The target is a ubiquitin-hydrolase Zn-finger-containing protein from Bradyrhizobium.

Target sequence: MRSVGEAPMKSERDGINPAVKPSGTGCVDCMASGRWWFHLRRCAACGYIGCCDSSPNQHASKHYAATGHPVITSFEPGEHWFYDYRTEQPFAGPKLHPPHAHPPEQPVPGPAGAVPSNWQTLIRG

Starting nanobody, numbered sequentially along the chain: QVQLVESGGGLVQAGGSLRLSCAVSGRISSSDNLGWFRQAPGKEREFVATIMSFIGKTLYADSVKGRFTISRDTAKNMVFLQMNSLKIEDTALYYCAVQLAGEITSVTDDDEYDYWGQGTQVTVSS

Structure prediction before any mutation:
């Protein structure tokens, strides 16, 4: 909870910027390359939406490797967690700028039309 | 409505191995976390290992890293703990547990796990 007269809590040193909006409703790099995702993660620092580690391309983890932004949160409806790549553990994080999830009607896995029929055999365990 | 039944415990000499099994019945999600905890006599229950399904990674307590391996068989709804190079201090009642996905703030805090088995005893002798 913010105090009266203070700017929003800045958490960039902790890898969280509550004011940044998510980049969109799908994995940025999957859409750019014609690929597909299972579940989506949101970078808490810059809002990048990337695919989870169970996805073939693991773009959320690649984003961490490339940028050093250490905190992700779920972008799946009904999930409320943060994960810190540095500690390798979840934690309770602040409320971020909405939206907090992709639309519930959006296909999982996605995007529509790019998901192979045998996708369940292709997700990483 | 989720039930967990551990098996595979027993008496083993130090340096030996055991494989614990946990049969999970009832509905759990592919994002639900599966963990092992243990409690030695007179001590608090402590975290051993978890499959953090929500993130697709495993986590181990420092005391068991490199010696224990957690795994699952999704088709059979089973969770396993392979315990190698056992030490006397590994003696404990071992519990399997499920943490439902949704709100997750810790994977090592036993208060955050929703369903528990009754435990299986592991006794390591010198």
């Amino acid at each position: 909870m913010r105090s009266v007269g203070e700017a929003p809590m800045k958490s960039e040193r902790d890898g969280i910027n509550p004011a940044v909006k998510p980049s969109g409703t799908g994995c940025v790099d999957c859409m750019a390359s014609g690929r597909w995702w299972f579940h989506l993660r949101r970078c808490a620092a810059c809002g990048y939406i990337g695919c989870c580690d169970s996805s073939p391309n693991q773009h959320a983890s690649k984003h961490y490797a490339a940028t050093g932004h250490p905190v992700i949160t779920s972008f799946e409806p009904g999930e409320h967690w943060f994960y810190d790549y540095r500690t390798e553990q979840p934690f309770a994080g602040p409320k971020l700028h909405p939206p907090h999830a992709h639309p519930p009607e959006q296909p999982v896995p996605g995007p529509a039309g790019a998901v192979p029929s045998n996708w369940q055999t292709l997700i990483r365990g | 409505q989720v039930q967990l039944v551990e098996s595979g415990g027993g008496l083993v000499q130090a340096g030996g191995s055991l494989r614990l099994s946990c049969a999970v019945s009832g509905r759990i999600s592919s994002s639900d976390n599966l963990g092992w905890f243990r409690q030695a006599p007179g001590k608090e229950r402590e975290f051993v290992a978890t499959i953090m399904s929500f993130i697709g990674k495993t986590l181990y307590a420092d005391s068991v890293k490199g010696r224990f391996t957690i795994s699952r068989d999704t088709a059979k709804n089973m969770v396993f703990l392979q315990m190698n190079s056992l030490k006397i201090e590994d003696t404990a009642l071992y519990y399997c547990a499920v943490q439902l996905a949704g709100e997750i703030t810790s994977v090592t805090d036993d208060d955050e796990y929703d369903y528990w088995g009754q435990g299986t005893q592991v006794t390591v002798s010198s």

All structures here, and all verdicts on whether binding rises, falls or holds, come from computation rather than measurement.

When K57→V + G102→R + T105→A is applied, the binder's predicted hold on the target weakens sharply. In the starting design, K57 in CDR2 forms a salt bridge with the target's D53 and rests against its Y83. In CDR3, G102 makes a backbone hydrogen bond with the target's H80, and T105 lies against its A92. Valine cannot make the salt bridge and alanine offers less surface, but the candidate has no reliable pose to show which change matters.

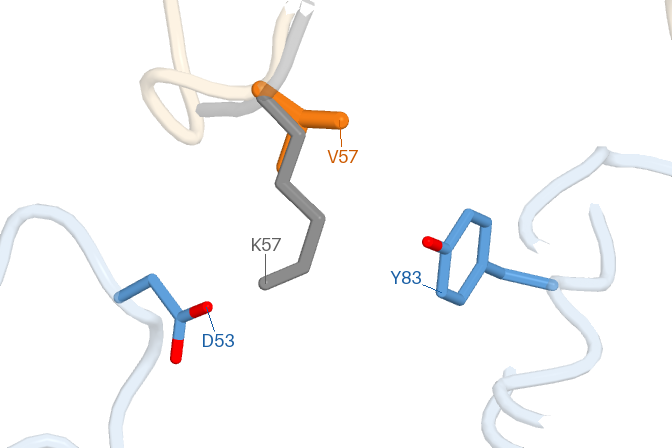
K57→V, laid onto the earlier pose near the target's D53 and Y83, with the old side chain gray, the new one orange and target residues blue. The close-ups each come from a single predicted structure, whose polar contacts are dashed; the text counts only contacts that most of the models share.

With G102→R + E103→R + T105→I + T108→I, the binder is modelled to hold the target more firmly. R102 keeps the backbone bond to the target's H80, and R103 only grazes that residue, as the glutamate did. I105 puts a more hydrophobic side chain against the target's A92, while I108 gives up a faint contact with its Q89. The binder's K57 also loses its salt bridge. The added positive charge may suit the target's nearby E79, though the contacts do not explain the gain. All four replacements carry forward.

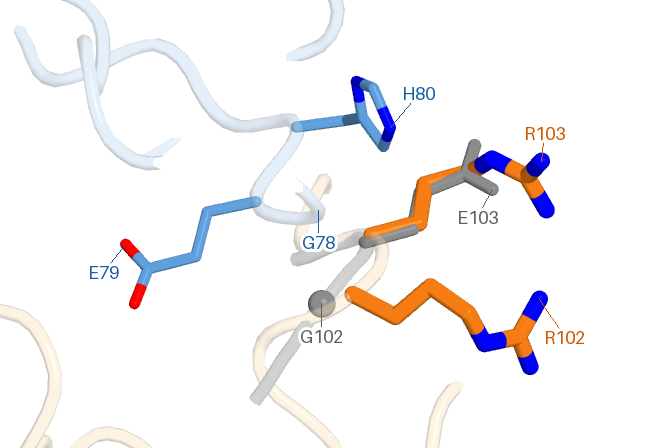
G102→R and E103→R beside the target's G78, E79 and H80.

If F54→V + R103→T + I104→H + I105→L is made, the binder is expected to bind far worse. Its F54 lies against the target's W81, Y83 and P90, with a backbone hydrogen bond to R41. The binder's I104 shares W81 and P90 and bonds to the backbone of H80. A smaller valine and a more polar histidine probably cover this hydrophobic patch poorly, although no dependable pose emerges to confirm it.

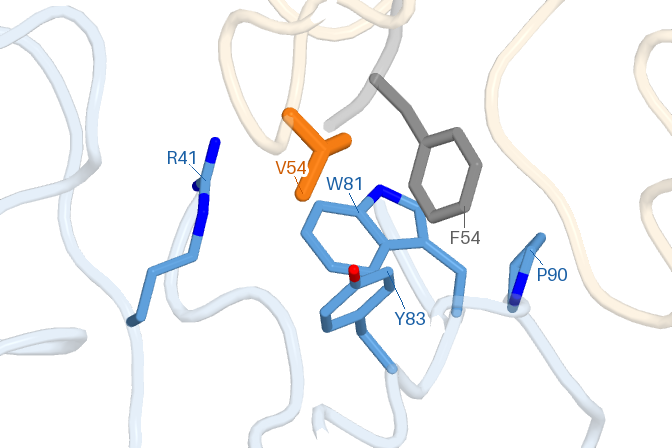
F54→V with the target's R41, W81, Y83 and P90.

The F54→L + I55→R + K57→R + R102→K variant is predicted to lose much of its affinity. The replacements at 57 and 102 preserve charge, but leucine removes the ring at 54, and arginine puts a charge where I55 nestles against the target's W81 and Y83. Those two are the likelier culprits, though the candidate cannot be placed with confidence.

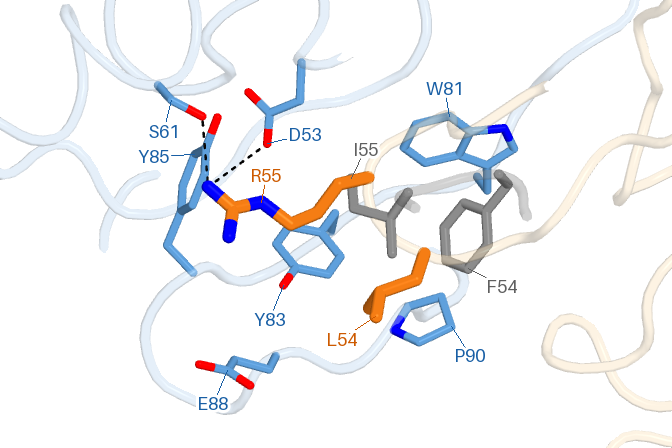
I55→R and F54→L near the target's D53, W81, Y83 and P90.

Introducing S30→F + S31→V + L59→F + S106→N greatly lowers the computed affinity. The binder's S30, L59 and S106 only brush the target's H39, Q89 and P90, respectively. S31 in CDR1 hydrogen-bonds to the target's E79, which a valine side chain cannot do. With no settled pose, the damage cannot be traced to one replacement.

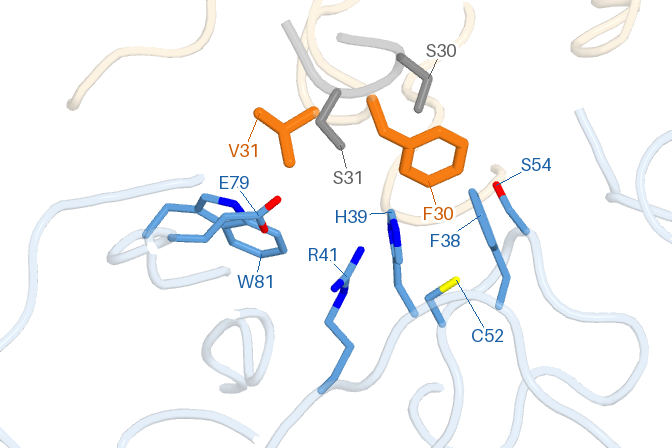
S30→F and S31→V near the target's F38, H39, R41 and E79.

When I55→Q is applied, modelled binding weakens. Glutamine still reaches the target's Y83 but loses isoleucine's contact with W81. A new backbone hydrogen bond between the binder's A101 and the target's H80 does not make up the difference. A branched hydrocarbon seems to suit these aromatic rings better than a polar amide does.

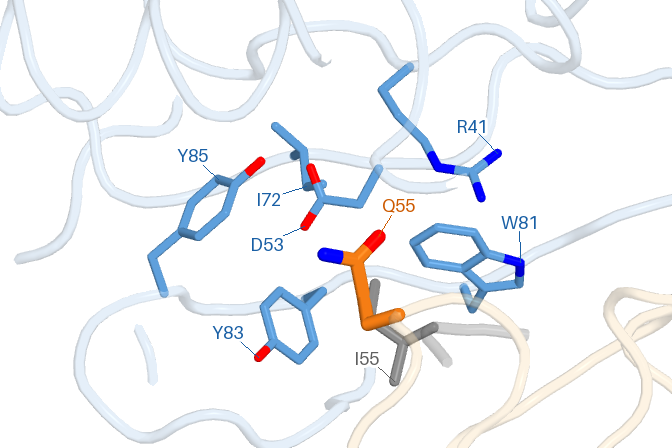
I55→Q beside the target's W81 and Y83.

With M52→Y + A101→V + I105→M, the binder is predicted to hold the target much less firmly. Its M52 skims the target's E88, A101 sits against E79 and I105 against A92. The replacements add bulk at the first two sites and flexibility at the third. Crowding is possible, but the pose is too uncertain to tell.

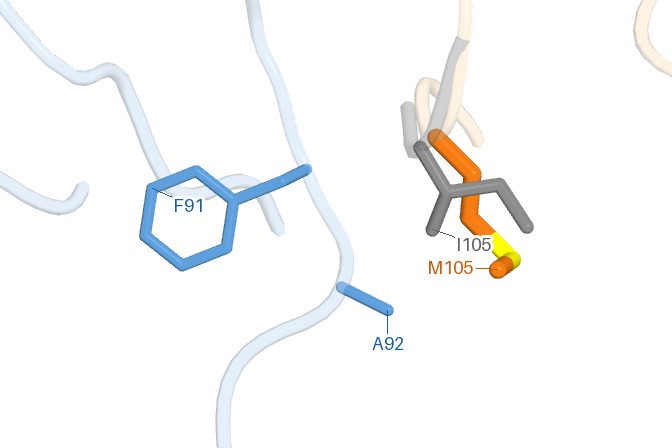
I105→M, laid onto the earlier pose beside the target's F91 and A92.

If F54→W is made, the binder should bind far worse, according to the prediction. Tryptophan keeps the position aromatic, yet the candidate no longer finds a trustworthy pose. Because this replacement stands alone, it suggests that the space among the target's W81, Y83 and P90 fits a phenyl ring and has trouble with a larger one.

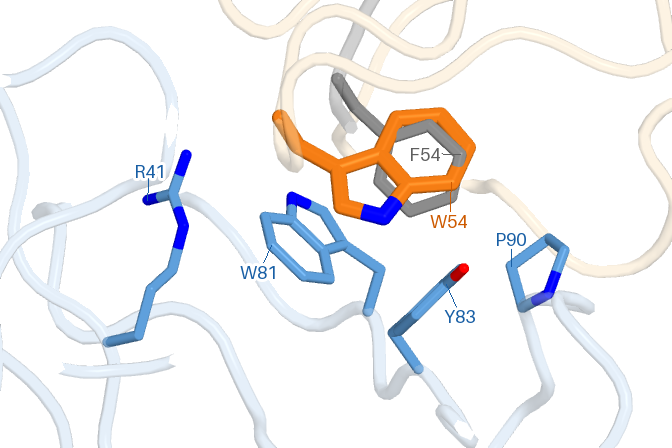
F54→W among the target's R41, W81, Y83 and P90.

The S106→M variant is expected to suffer a large loss of affinity. The binder's serine has only a glancing contact with the target's P90, yet a long methionine leaves the complex without a convincing pose. That faint contact does not explain the loss, and the serine may matter more to the shape of CDR3.

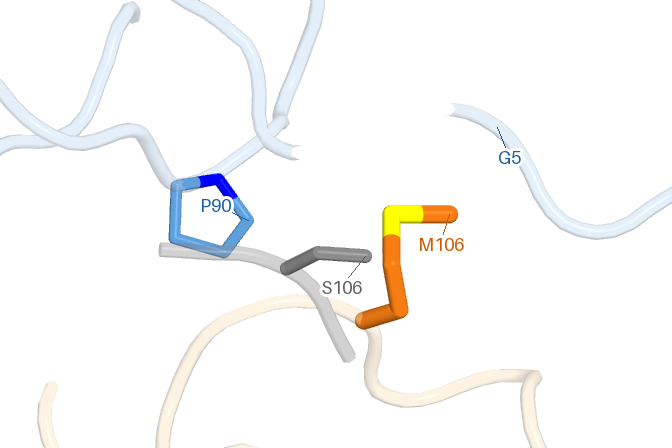
S106→M with the target's G5 and P90.

Introducing S106→N also cuts the predicted affinity steeply. Asparagine makes no lasting contact with the target, and the backbone hydrogen bonds from the binder's R102 and I104 to the target's H80 disappear. The small serine probably helps the loop line up with H80 in a way that neither larger side chain allows.

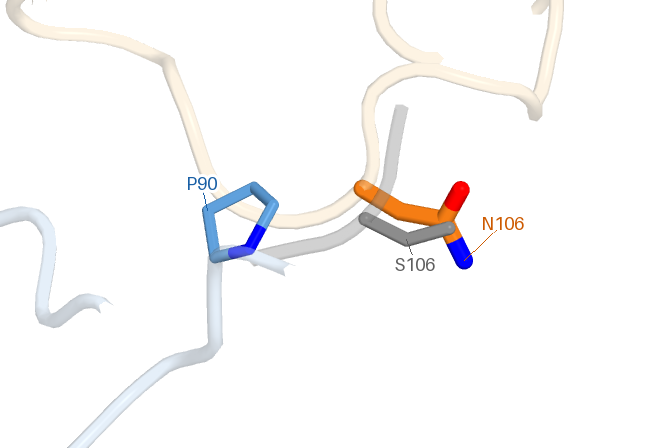
S106→N near the target's P90.

When K57→R + L59→I + I104→A is applied, computed binding drops heavily, and no clear pose remains. The first two replacements are conservative and affect only light contacts with the target's Y83 and Q89. Alanine removes most of the side chain that I104 presses against the target's W81 and P90, making it the main suspect, though it is not tested alone.

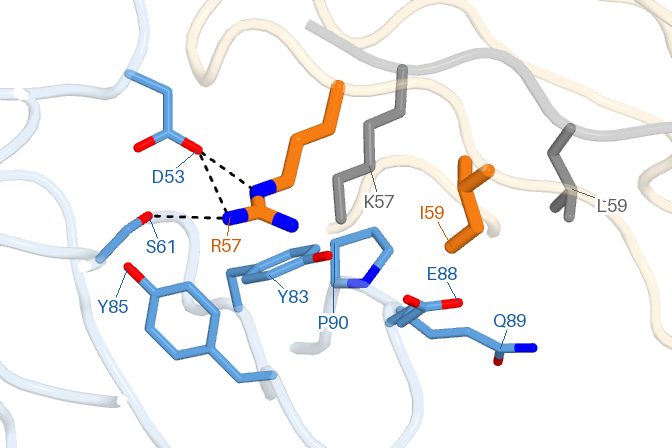
K57→R and L59→I near the target's Y83, E88 and Q89.

With S30→Y, the binder is predicted to hold the target more firmly. Serine hardly reached the target's H39, whereas the tyrosine ring settles against its F38 and I123. CDR1 now covers another hydrophobic patch, which plausibly accounts for the gain. Y30 becomes part of the best design so far.

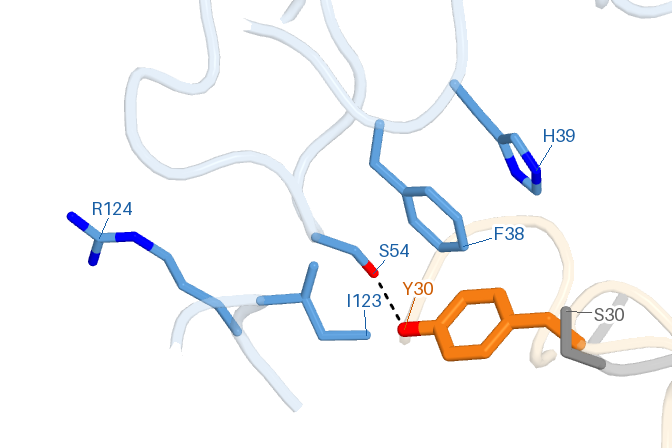
S30→Y with the target's F38, H39 and I123.

If I55→N + K57→L + R102→K is made, the binder is expected to bind much worse. In the best design so far, K57 rests on the target's Y83 and forms a salt bridge with its E88, which leucine cannot keep. Asparagine also puts a polar amide against the target's W81 and Y83, echoing the glutamine tried there. Either could hurt, but the candidate has no reliable pose to inspect.

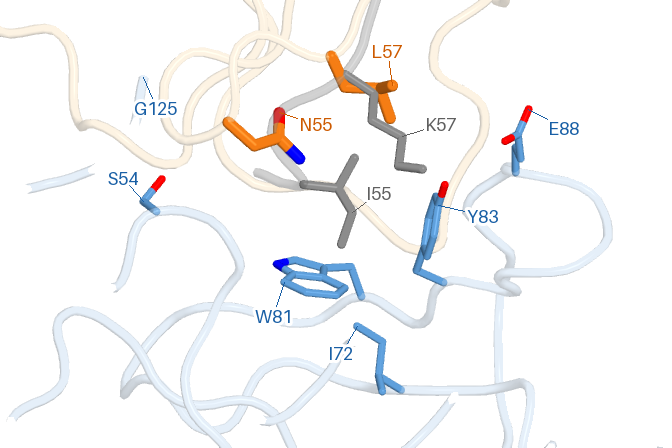
I55→N and K57→L, laid onto the earlier pose near the target's W81, Y83 and E88.

The S31→N variant is computed to lose a great deal of affinity. Asparagine keeps the hydrogen bond to the target's E79 and adds one to its H39, while the binder's A101 loses its contact with E79. These changes do not readily explain so large a drop, and they show that an extra hydrogen bond need not improve a design.

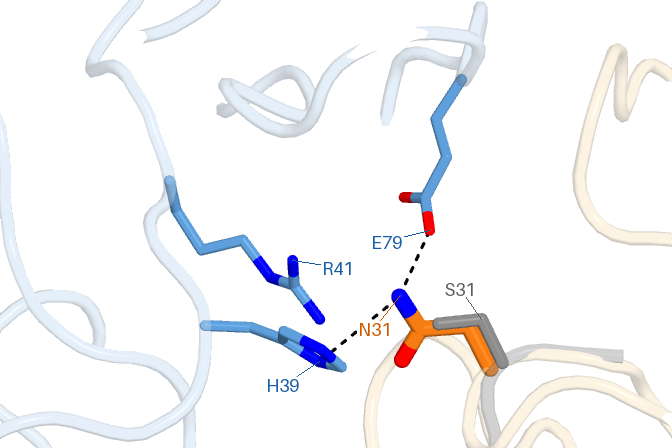
S31→N with the target's H39, R41 and E79.

Introducing I55→A lowers the predicted affinity by a wide margin. Like glutamine, alanine keeps contact with the target's Y83 and loses its W81, even as the binder's S31 gains a hydrogen bond to the target's H39. Taken together, the two single replacements suggest that position 55 needs both size and hydrophobicity.

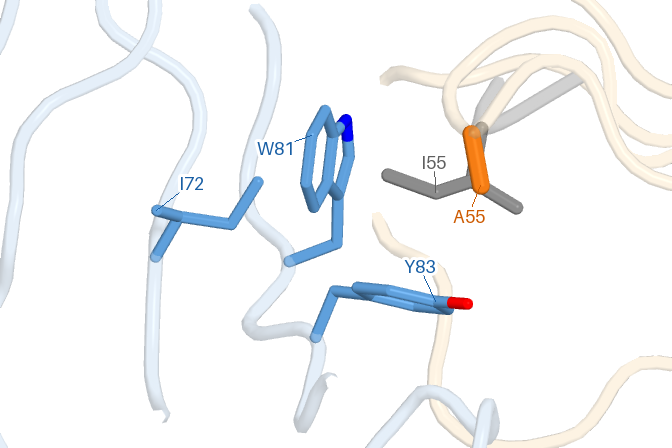
I55→A beside the target's I72, W81 and Y83.

When S31→D + G56→V + D114→N is applied, modelled binding strengthens. D31 lies against the target's H39 and E79, hydrogen-bonds to H39 and forms a salt bridge with R41. That bridge, unavailable to neutral asparagine, may outweigh the repulsion from E79. V56 reaches the target's D53 and S54, where glycine had no steady contact, and position 114 stays out of the interface.

Elsewhere, the binder's Y30 gains a hydrogen bond to the backbone of the target's G125, while I55 slips off the target's W81 and V107 off its P90. All three replacements carry forward, and none can be credited alone.

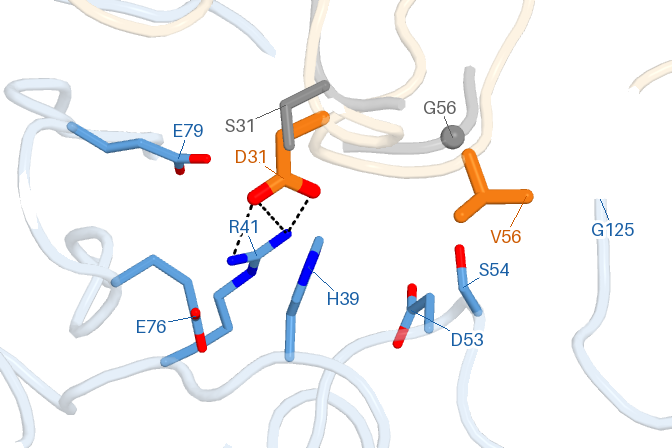
S31→D and G56→V with the target's H39, R41, D53, S54 and E79.

With D31→Y + F54→W + I55→P + K57→P, the predicted grip is far weaker, and the pose becomes uncertain. Tyrosine cannot keep the salt bridge to the target's R41, and tryptophan at 54 has already fared badly alone. The prolines may also distort CDR2 where it meets the target's Y83.

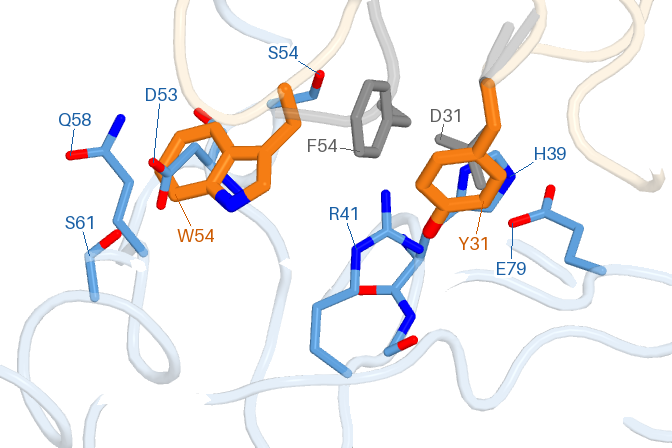
D31→Y and F54→W, laid onto the earlier pose near the target's H39, R41, D53 and E79.

If D31→Y + F54→T + I104→L + S106→D is made, the binder is expected to bind far worse. The candidate gives up the charge facing the target's R41, removes the ring and reshapes the isoleucine that share its W81 and P90, and replaces the sensitive serine in CDR3. Without a dependable pose, these effects cannot be separated.

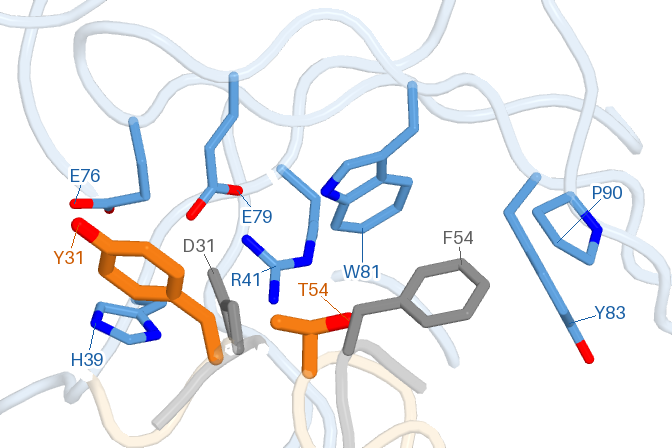
D31→Y and F54→T near the target's H39, R41, W81, Y83 and P90.

The best design overall carries S30→Y + S31→D + G56→V + G102→R + E103→R + T105→I + T108→I + D114→N. It is predicted to bind far better than the starting nanobody, with a confidently modelled interface.

Final sequence: QVQLVESGGGLVQAGGSLRLSCAVSGRISYDDNLGWFRQAPGKEREFVATIMSFIVKTLYADSVKGRFTISRDTAKNMVFLQMNSLKIEDTALYYCAVQLARRIISVIDDDEYNYWGQGTQVTVSS

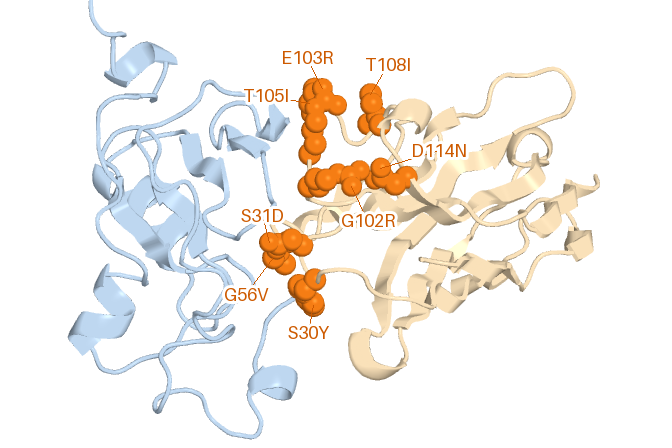
The final complex, with the target pale blue, the binder pale orange and the side chains that differ from the start shown as orange spheres.

The predictions favor a binder that covers the target's W81, Y83 and P90 with well-fitted hydrophobic side chains: phenylalanine at 54 and isoleucine at 55 and 104. They also favor tyrosine at 30, which lies against the target's F38 and I123 and, in the final design, hydrogen-bonds to the backbone of R124 and G125.

Other preferences are less certain because they arrived in groups: aspartate at 31 facing the target's H39 and R41, valine at 56 against its D53 and S54, and isoleucine at 105 on its A92. In CDR3, the favored arrangement keeps A101 against the target's E79, the backbone of R102 bonded to its H80, and a small serine at 106. The clearest things to avoid, each predicted to weaken binding on its own, are tryptophan at 54, alanine or glutamine at 55, asparagine at 31, and methionine or asparagine at 106.